The target is 2-amino-4-hydroxy-6-hydroxymethyldihydropteridine diphosphokinase from Candidatus Hakubella thermalkaliphila: MAKADREWCGYMAEVYIGLGSNMGDRENYLRRAVAELASRPGVRLLTCSSIYETSPVSPVEQGNYLNMVARIACDLVPLELLTVCEEIEELLGRKETPYVPLGPRPIDLDILLWEDLIYQSPELTIPHPYLTVRRFVLIPLLEIDKNLRLPGGDLLKSYLSELSLDDKVEFYANYDWVSIAHAP

The starting binder is a nanobody, numbered sequentially along its chain: EVQLQASGGGLVQAGGSLRLSCAASGRTENINIMAWFRQAPGKEREFVTAIDNKGGNTSYTDSVKGRFTISRDNAKNTVYLEMNSLKPEDTAVYYCATYEFPGGRPSSRGLFAVYWGQGTQVTVSS

Predicted complex (target, then binder):
């Protein structure tokens, strides 16, 4: 009855999703992933960051990522949203070559932050345990809300200021995905 | 945490074969990708091969493709590296590693941790 209780209260949580692509038409994969996410029951797209180009973190030779963050409103439970993310990855990636471990990805969706929620299961950890150690995650997150905090109160901007600048995170493009998704 | 035990190294003549194994113990439920790296004297550690948690997907560095085969026995939490047609340039300490992805979805974006085992020496004589 958890869904019925949430529908009664009208509550939707704000959730941050990381999106990335380093295979094929990377920008088109991001566009399609945002559109798929925004179309899912229980999900409403609130805003998106700019797109940034970054290096992969892998010993396997491959191209650079385009990365962005979306903020959504969500009345799903964490594992249901994970399933949505996995379904989108499967749907969009089915025409590419088979996955190779540590290799390039047509699209990745990662759950990063869910208000003040602390969630842990074998399938999913929220906040994402490595979000504070990657500039490619923190920069687009803080573009959306410069005052974001972890559960427990630590400012995310403080983590960004302490990270090495050796990893390039370069502006690529900005699109108004939200305006398109919400047009009458 | 996870503990990794690599074994099977030794001395072999060029053209020969060896089989390495790496057994994982401890907290193994979060292991997603297991990999082999190697480090020759005076060189940086380099990637050799990886296999996903289901065993259906593998990746190999170019210099070992067609000669090395990674496989996985999930019942034993063990990965194997069959090394055939060995060359003197394959001489190195071989390390196994595990990649832990929160949420269980492997990705090269860098949202993971890596755990290393102790190495096993492989020496290929000419």
């Amino acid at each position: 009855m958890a869904k019925a209780d949430r529908e009664w209260c009208g509550y939707m949580a704000e959730v941050y999703i990381g999106l990335g692509s380093n295979m094929g038409d990377r920008e088109n994969y991001l566009r399609r992933a945002v559109a798929e996410l925004a179309s899912r029951p229980g999900v409403r797209l609130l805003t998106c960051s700019s797109i940034y180009e970054t290096s992969p973190v892998s010993p396997v030779e491959q191209g650079n990522y385009l990365n962005m963050v979306a903020r959504i409103a969500c009345d799903l439970v964490p594992l249901e949203l994970l399933t949505v993310c996995e379904e989108i990855e499967e749907l969009l990636g089915r025409k590419e070559t088979p996955y190779v471990p540590l290799g390039p990805r047509p699209i990745d969706l990662d759950i990063l932050l869910w208000e003040d929620l602390i969630y842990q299961s074998p399938e999913l950890t929220i906040p994402h345990p490595y979000l504070t150690v990657r500039r490619f995650v923190l920069i687009p997150l803080l573009e959306i809300d410069k005052n974001l905090r972890l559960p427990g109160g630590d400012l995310l901007k403080s983590y960004l200021s302490e990270l090495s600048l050796d990893d390039k995170v370069e502006f690529y493009a900005n699109y108004d995905w939200v305006s398109i998704a919400h047009a009458p | 945490e996870v503990q990794l035990q690599a074994s099977g190294g030794g001395l072999v003549q060029a053209g020969g074969s060896l089989r390495l194994s790496c057994a994982a113990s401890g907290r193994t439920e979060n292991i997603n990708i297991m990999a082999w790296f190697r480090q020759a004297p005076g060189k940086e550690r380099e990637f050799v091969t990886a296999i996903d948690n289901k065993g259906g997907n593998t990746s190999y560095t170019d210099s070992v493709k067609g000669r090395f085969t990674i496989s996985r026995d999930n019942a034993k939490n063990t990965v194997y590296l069959e090394m055939n047609s060995l060359k003197p340039e394959d001489t190195a300490v071989y390390y196994c590693a595990t990649y832990e992805f929160p949420g269980g979805r492997p990705s090269s974006r860098g949202l993971f941790a890596v755990y290393w085992g102790q190495g096993t020496q492989v020496t290929v004589s000419s």

The binder's CDR3 reaches a site lined by the target's acidic E89, D108 and D110, aromatic Y65, H128, Y130 and F136, and basic R134. Its framework, CDR1 and CDR2 meet the target loops around P59 and P101. All structures and effects here are model predictions, untested by experiment. Substitutions always refer to the binder, and each step is compared with the working design, the best so far.

The first step pairs S59K with L111F. In CDR2, S59 hydrogen-bonds to the target's P101 backbone, while CDR3's L111 lies against target D110, H128, Y130, F136 and V137. What the pair produces is weaker predicted binding. The lysine trades the hydrogen bond for packing on target V60 and V100, and the phenylalanine moves toward target V57. Either change could be responsible.

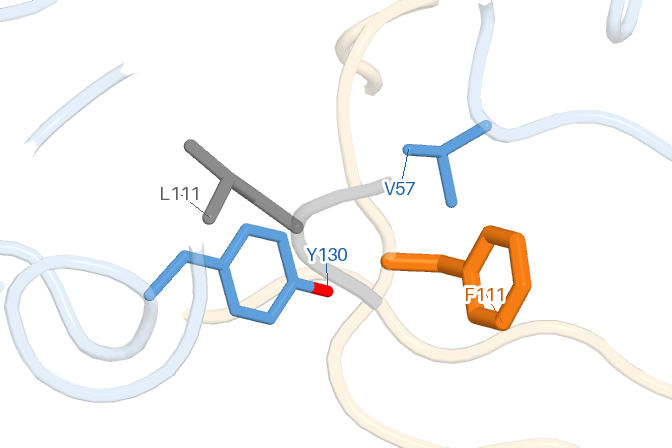
L111F near target V57 and Y130, with the old side chain gray, the new one orange and target residues blue. Each close-up shows one of several predicted models, with close polar atoms joined by dashes; the text goes by what most predictions agree on, which may be fewer bonds.

Next come N57I, G104Y, L111Y and A113M. N57 rests on target Y99 and P101, G104 has no steady partner, and L111 and A113 both meet target Y130. The modelled complex is likely far looser than with the working design. No reliable pose emerges, so the cause cannot be traced.

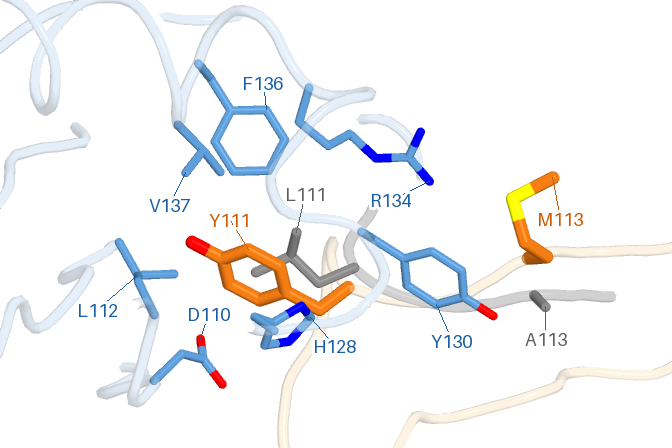
L111Y and A113M with target H128, Y130, R134 and F136.

E100Y, G103H, S107K and S108Q all fall in CDR3. E100 and G103 only graze the target, but S107 hydrogen-bonds to target D108, and S108 to target V57, Q62, Y65 and G103. This variant is predicted to perform far worse than the working design. Its placement is uncertain; longer side chains may not fit where the serines sit.

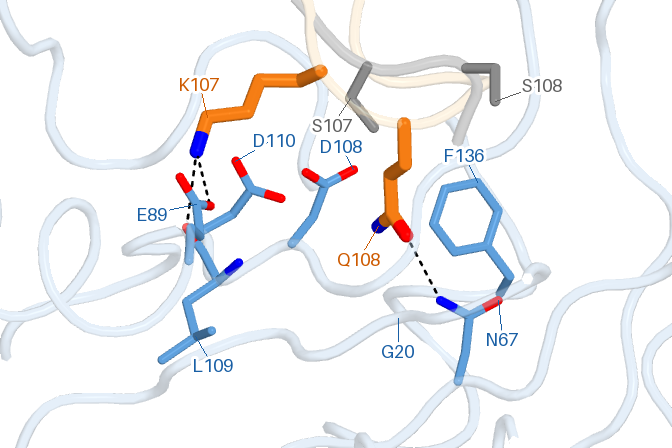
S108Q and S107K with target N67, E89, D108 and D110.

Another step combines S59R, P102I, L111F and F112Y. Besides the contacts of S59 and L111, this involves P102, lying on target H128, P129 and Y130, and F112, on target V57. It would seem that the set leaves predicted affinity much lower. Without a dependable pose, no single substitution can be blamed.

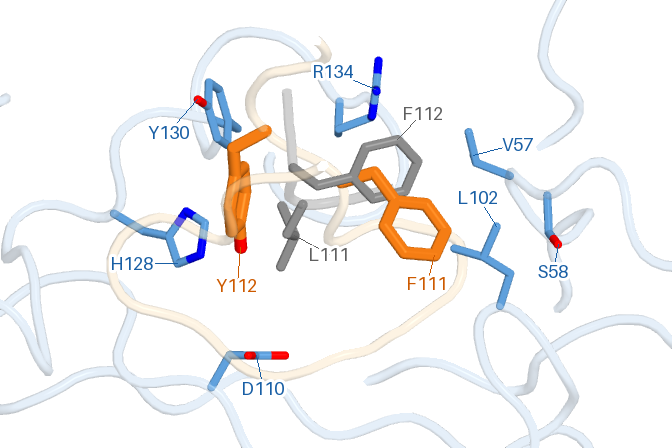
L111F and F112Y, laid onto the earlier pose, with target V57, H128 and Y130.

R105H, G110D, L111T and F112Y follow. The binder's R105 forms salt bridges with target E89 and D110, G110 bonds through its backbone to target R134, and L111 and F112 supply nonpolar packing. According to the prediction, the binder becomes far worse at holding the target. The pose is unresolved, though removing a positive charge and adding a negative one plausibly suits this acidic region poorly.

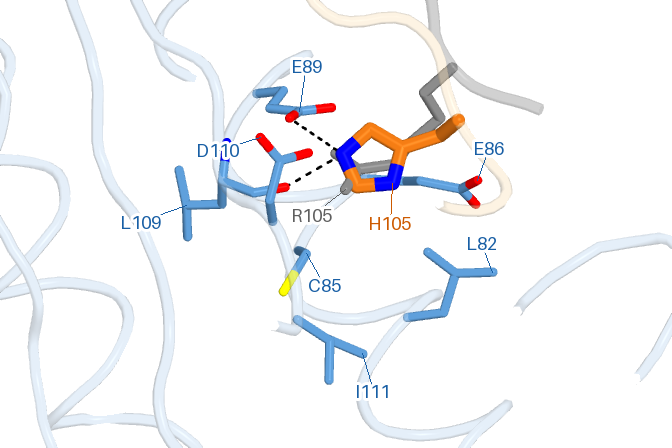
R105H with target E86, E89 and D110.

F112L alone replaces the ring resting on target V57. What it produces is weaker computed binding. The leucine only brushes target P129, and the binder's P102 loses target H128 and Y130, suggesting that this position influences how the rest of CDR3 sits.

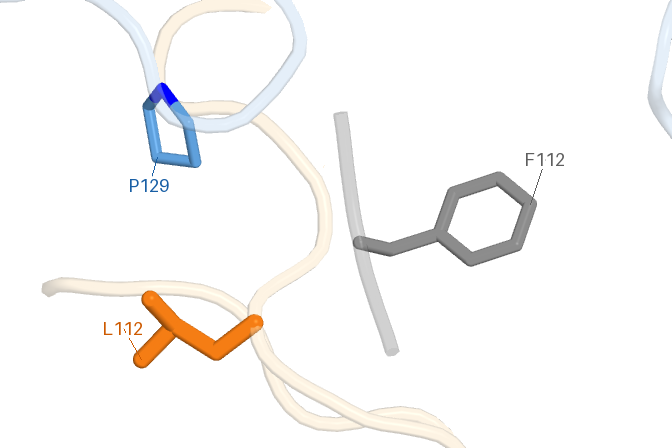
F112L beside target P129.

The next set is N30D, R105Y, R109N and L111I. N30 has no steady contact, and R105 and L111 sit as before. R109 packs against target L19, G20, Y65 and F136, hydrogen-bonds to N67 and pairs with D110. The predicted complex is likely much looser than with the working design. It has no trustworthy pose; losing both arginines' salt bridges may contribute.

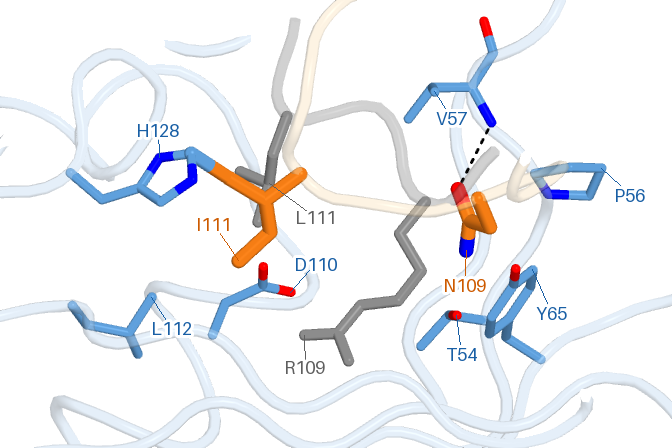
R109N and L111I with target V57, Y65, D110 and H128.

I33A shortens a CDR1 side chain that lies on target P101 and L102. In the model, this variant performs worse than the working design. Alanine scarcely reaches P101 and loses L102, so a methyl group is probably too small to cover this nonpolar loop.

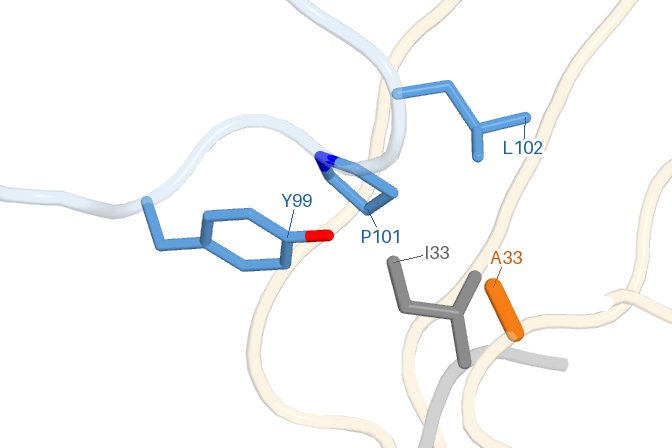
I33A with target Y99, P101 and L102.

A50V, R109I, G110H and L111K change a CDR2 residue that grazes target P101 and L102, plus the CDR3 stretch contacting target D110, R134 and F136. They would seem to leave predicted affinity lower. The pose shifts: V50 meets target P101, I109 occupies much of L111's former patch, H110 bonds to target H128, and K111 hardly reaches target R134. Lost packing at binder position 111 may outweigh the gains.

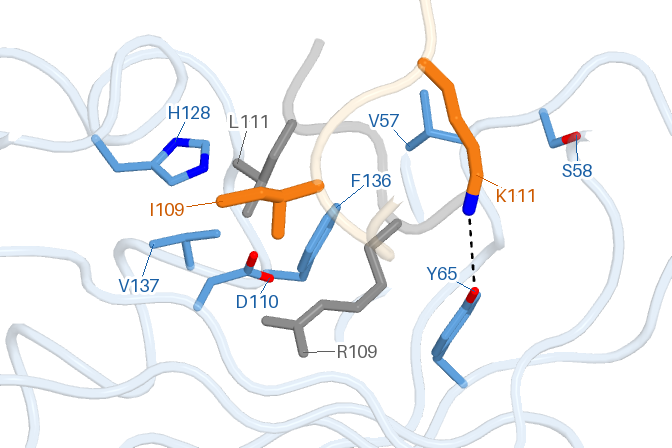
R109I and L111K with target V57, H128, F136 and V137.

I33V and R109M trim the residue on target P101 and L102 and replace the arginine paired with target D110. According to the prediction, they make the binder better at holding the target, and both enter the working design. V33 keeps both contacts. M109 settles against target D110, L112, H128, Y130, F136 and V137, its backbone bonding to R134, while the binder's L111 moves to target V57. Flexible, nonpolar methionine plausibly suits this largely hydrophobic pocket, though neither substitution is tested alone.

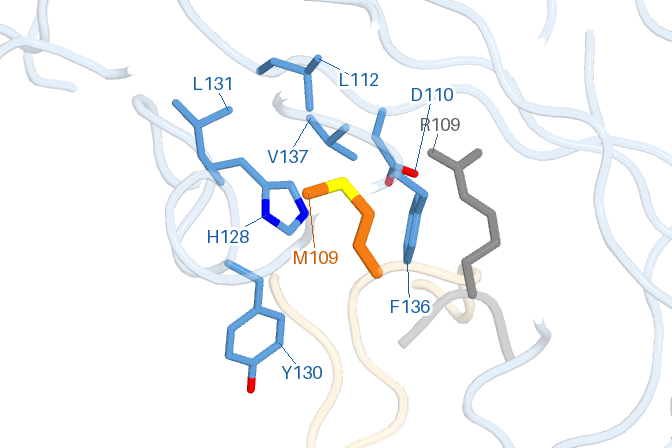
R109M with target L112, H128, Y130, F136 and V137.

Y99F, P106Y, S107Y and F112P come next. The binder's Y99 lies on target P59 and L102, P106 on target Y99, S107 now bonds to target D110, and F112 meets target Y130, V133 and R134. What they produce is weaker predicted binding. F99 keeps its partners and Y106 gains several, but Y107 loses the hydrogen bond and P112 retains little contact, which may explain the net loss.

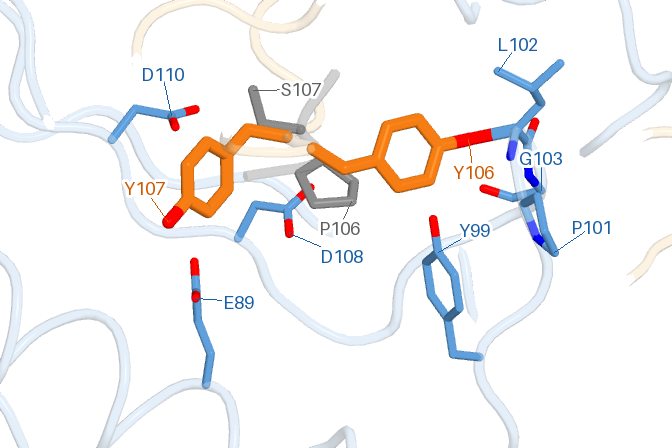
P106Y and S107Y with target Y99, P101, L102 and D110.

R105P and L111I alter the arginine now bridging target E86, E89 and D110 and the leucine on target V57, S58 and L102. The modelled complex is likely far looser than with the working design. P105 only skims target E86, and I111 keeps just L102. The vanished salt bridges are a likely cause, but the reduced packing may also matter.

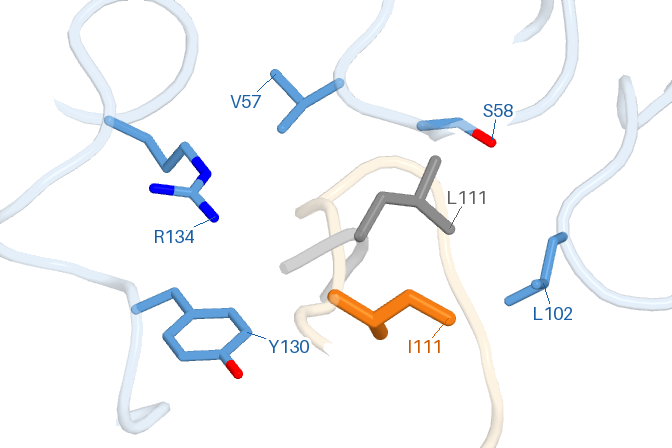
L111I with target V57, S58 and L102.

L111F, this time alone, replaces that same leucine on target V57, S58 and L102. The variant is predicted to perform better than the working design and takes its place. F111 packs on target S58, L102 and R105 and forms a backbone-to-backbone hydrogen bond with V57. The larger ring seems to fill the space between these loops. Its earlier appearances came with other substitutions and before M109 occupied the neighbouring pocket.

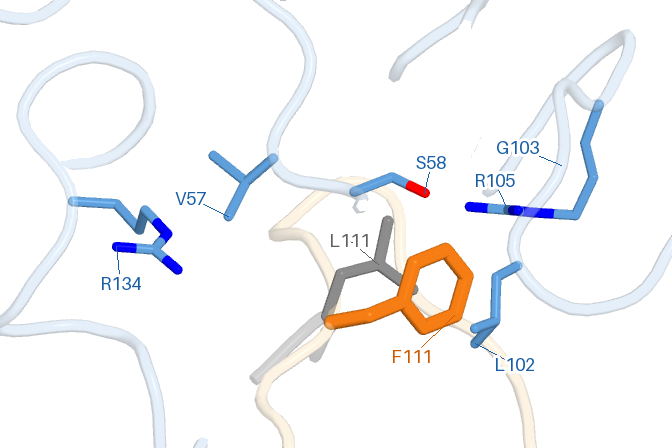
L111F with target V57, S58, L102 and R105.

N57G removes the CDR2 side chain resting on target Y99 and P101. It would seem to leave computed affinity much lower. Glycine keeps only faint contact with either, and the binder's F111 loses its bond to target V57 and its packing on target R105. Support from CDR2 may therefore help seat CDR3.

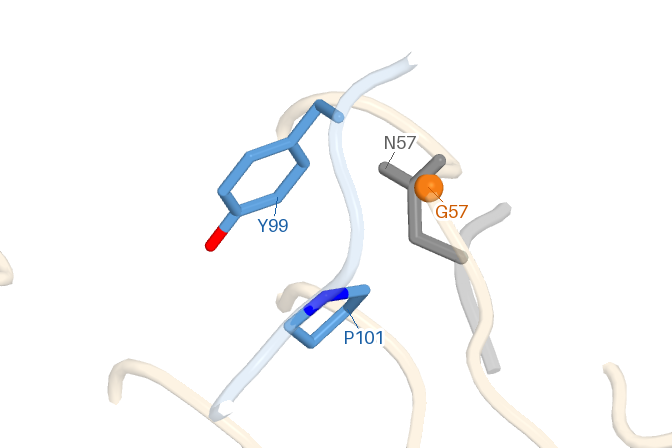
N57G with target Y99 and P101.

E29D, D52E, N57R and F112D arrive together. E29 has no steady partner, D52 grazes target Y99 and P101, N57 packs on both, and F112 lies on target Y130 and R134. According to the prediction, the binder becomes better at holding the target, and all four are carried forward. D29 remains unengaged, E52 reaches target P101, R57 keeps both contacts, and D112 forms a salt bridge with target R134. Charge pairing and longer CDR2 side chains could each help; their shares are unknown.

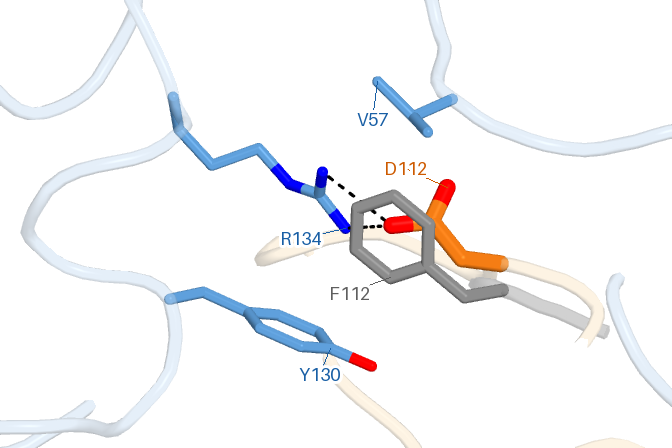
F112D with target V57, Y130 and R134.

S59K returns with V114N. S59 touches target V100 and bonds to the P101 backbone, while V114 has no steady contact. What this pair produces is weaker predicted binding. N114 stays unengaged, and K59 packs on target V60, V100 and P101 but again loses the hydrogen bond. That recurring loss suggests the small hydroxyl is useful, although lysine is never tried alone.

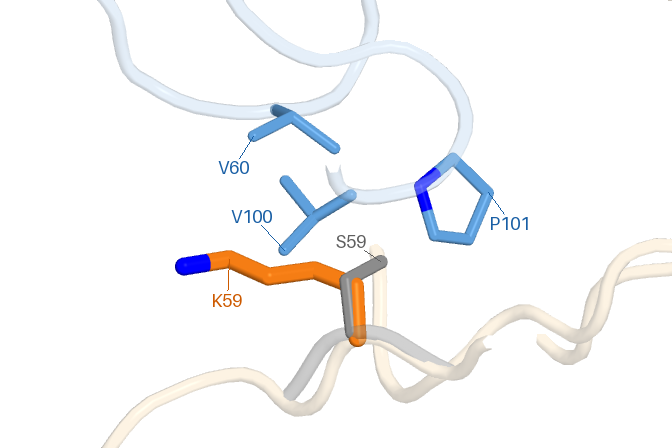
S59K with target V60, V100 and P101.

V33Q, R57L, F101V and F111Y change four residues that together cover target Y99, P101 and L102, with F111 also bonding to target V57. The predicted complex is likely far looser than with the working design. No convincing pose is found, leaving the individual effects unexplained.

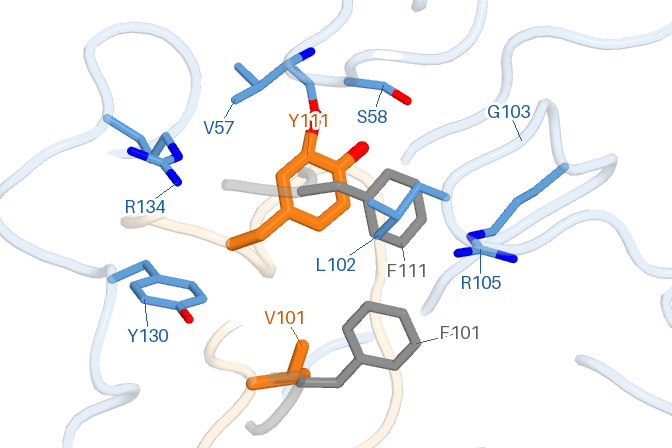
F111Y and F101V with target V57, S58, L102 and R105.

The best design overall carries E29D, I33V, D52E, N57R, R109M, L111F and F112D. It has a confidently modelled interface and is predicted to bind far better than the start: EVQLQASGGGLVQAGGSLRLSCAASGRTDNINVMAWFRQAPGKEREFVTAIENKGGRTSYTDSVKGRFTISRDNAKNTVYLEMNSLKPEDTAVYYCATYEFPGGRPSSMGFDAVYWGQGTQVTVSS

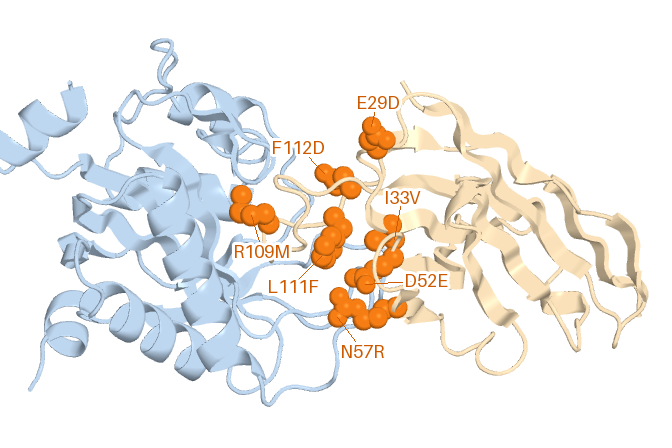
The final complex, with the target pale blue, the binder pale orange and side chains that differ from the start as orange spheres.

The predictions favor a binder whose CDR3 places methionine at 109 in the pocket around target L112, H128, Y130 and V137, and phenylalanine at 111 between target S58 and L102. They favor keeping the binder's R105 by target E86, its serines at 107 and 108 by target D108 and D110, and its P102 on target H128 to Y130. Aspartate at binder position 112 complements target R134, though that evidence comes from a combined step.

Against the target loop from Y99 to L102, the models prefer a branched nonpolar residue at binder position 33, a side chain long enough to pack at 57, and serine at 59. Framework F37 and F47 cover target P59 and are never varied. The predictions argue against alanine at 33, glycine at 57 and, in the starting context, leucine at 112. More tentatively, they discourage lysine at 59, bulky replacements for the CDR3 serines, and removing the positive charge at 105.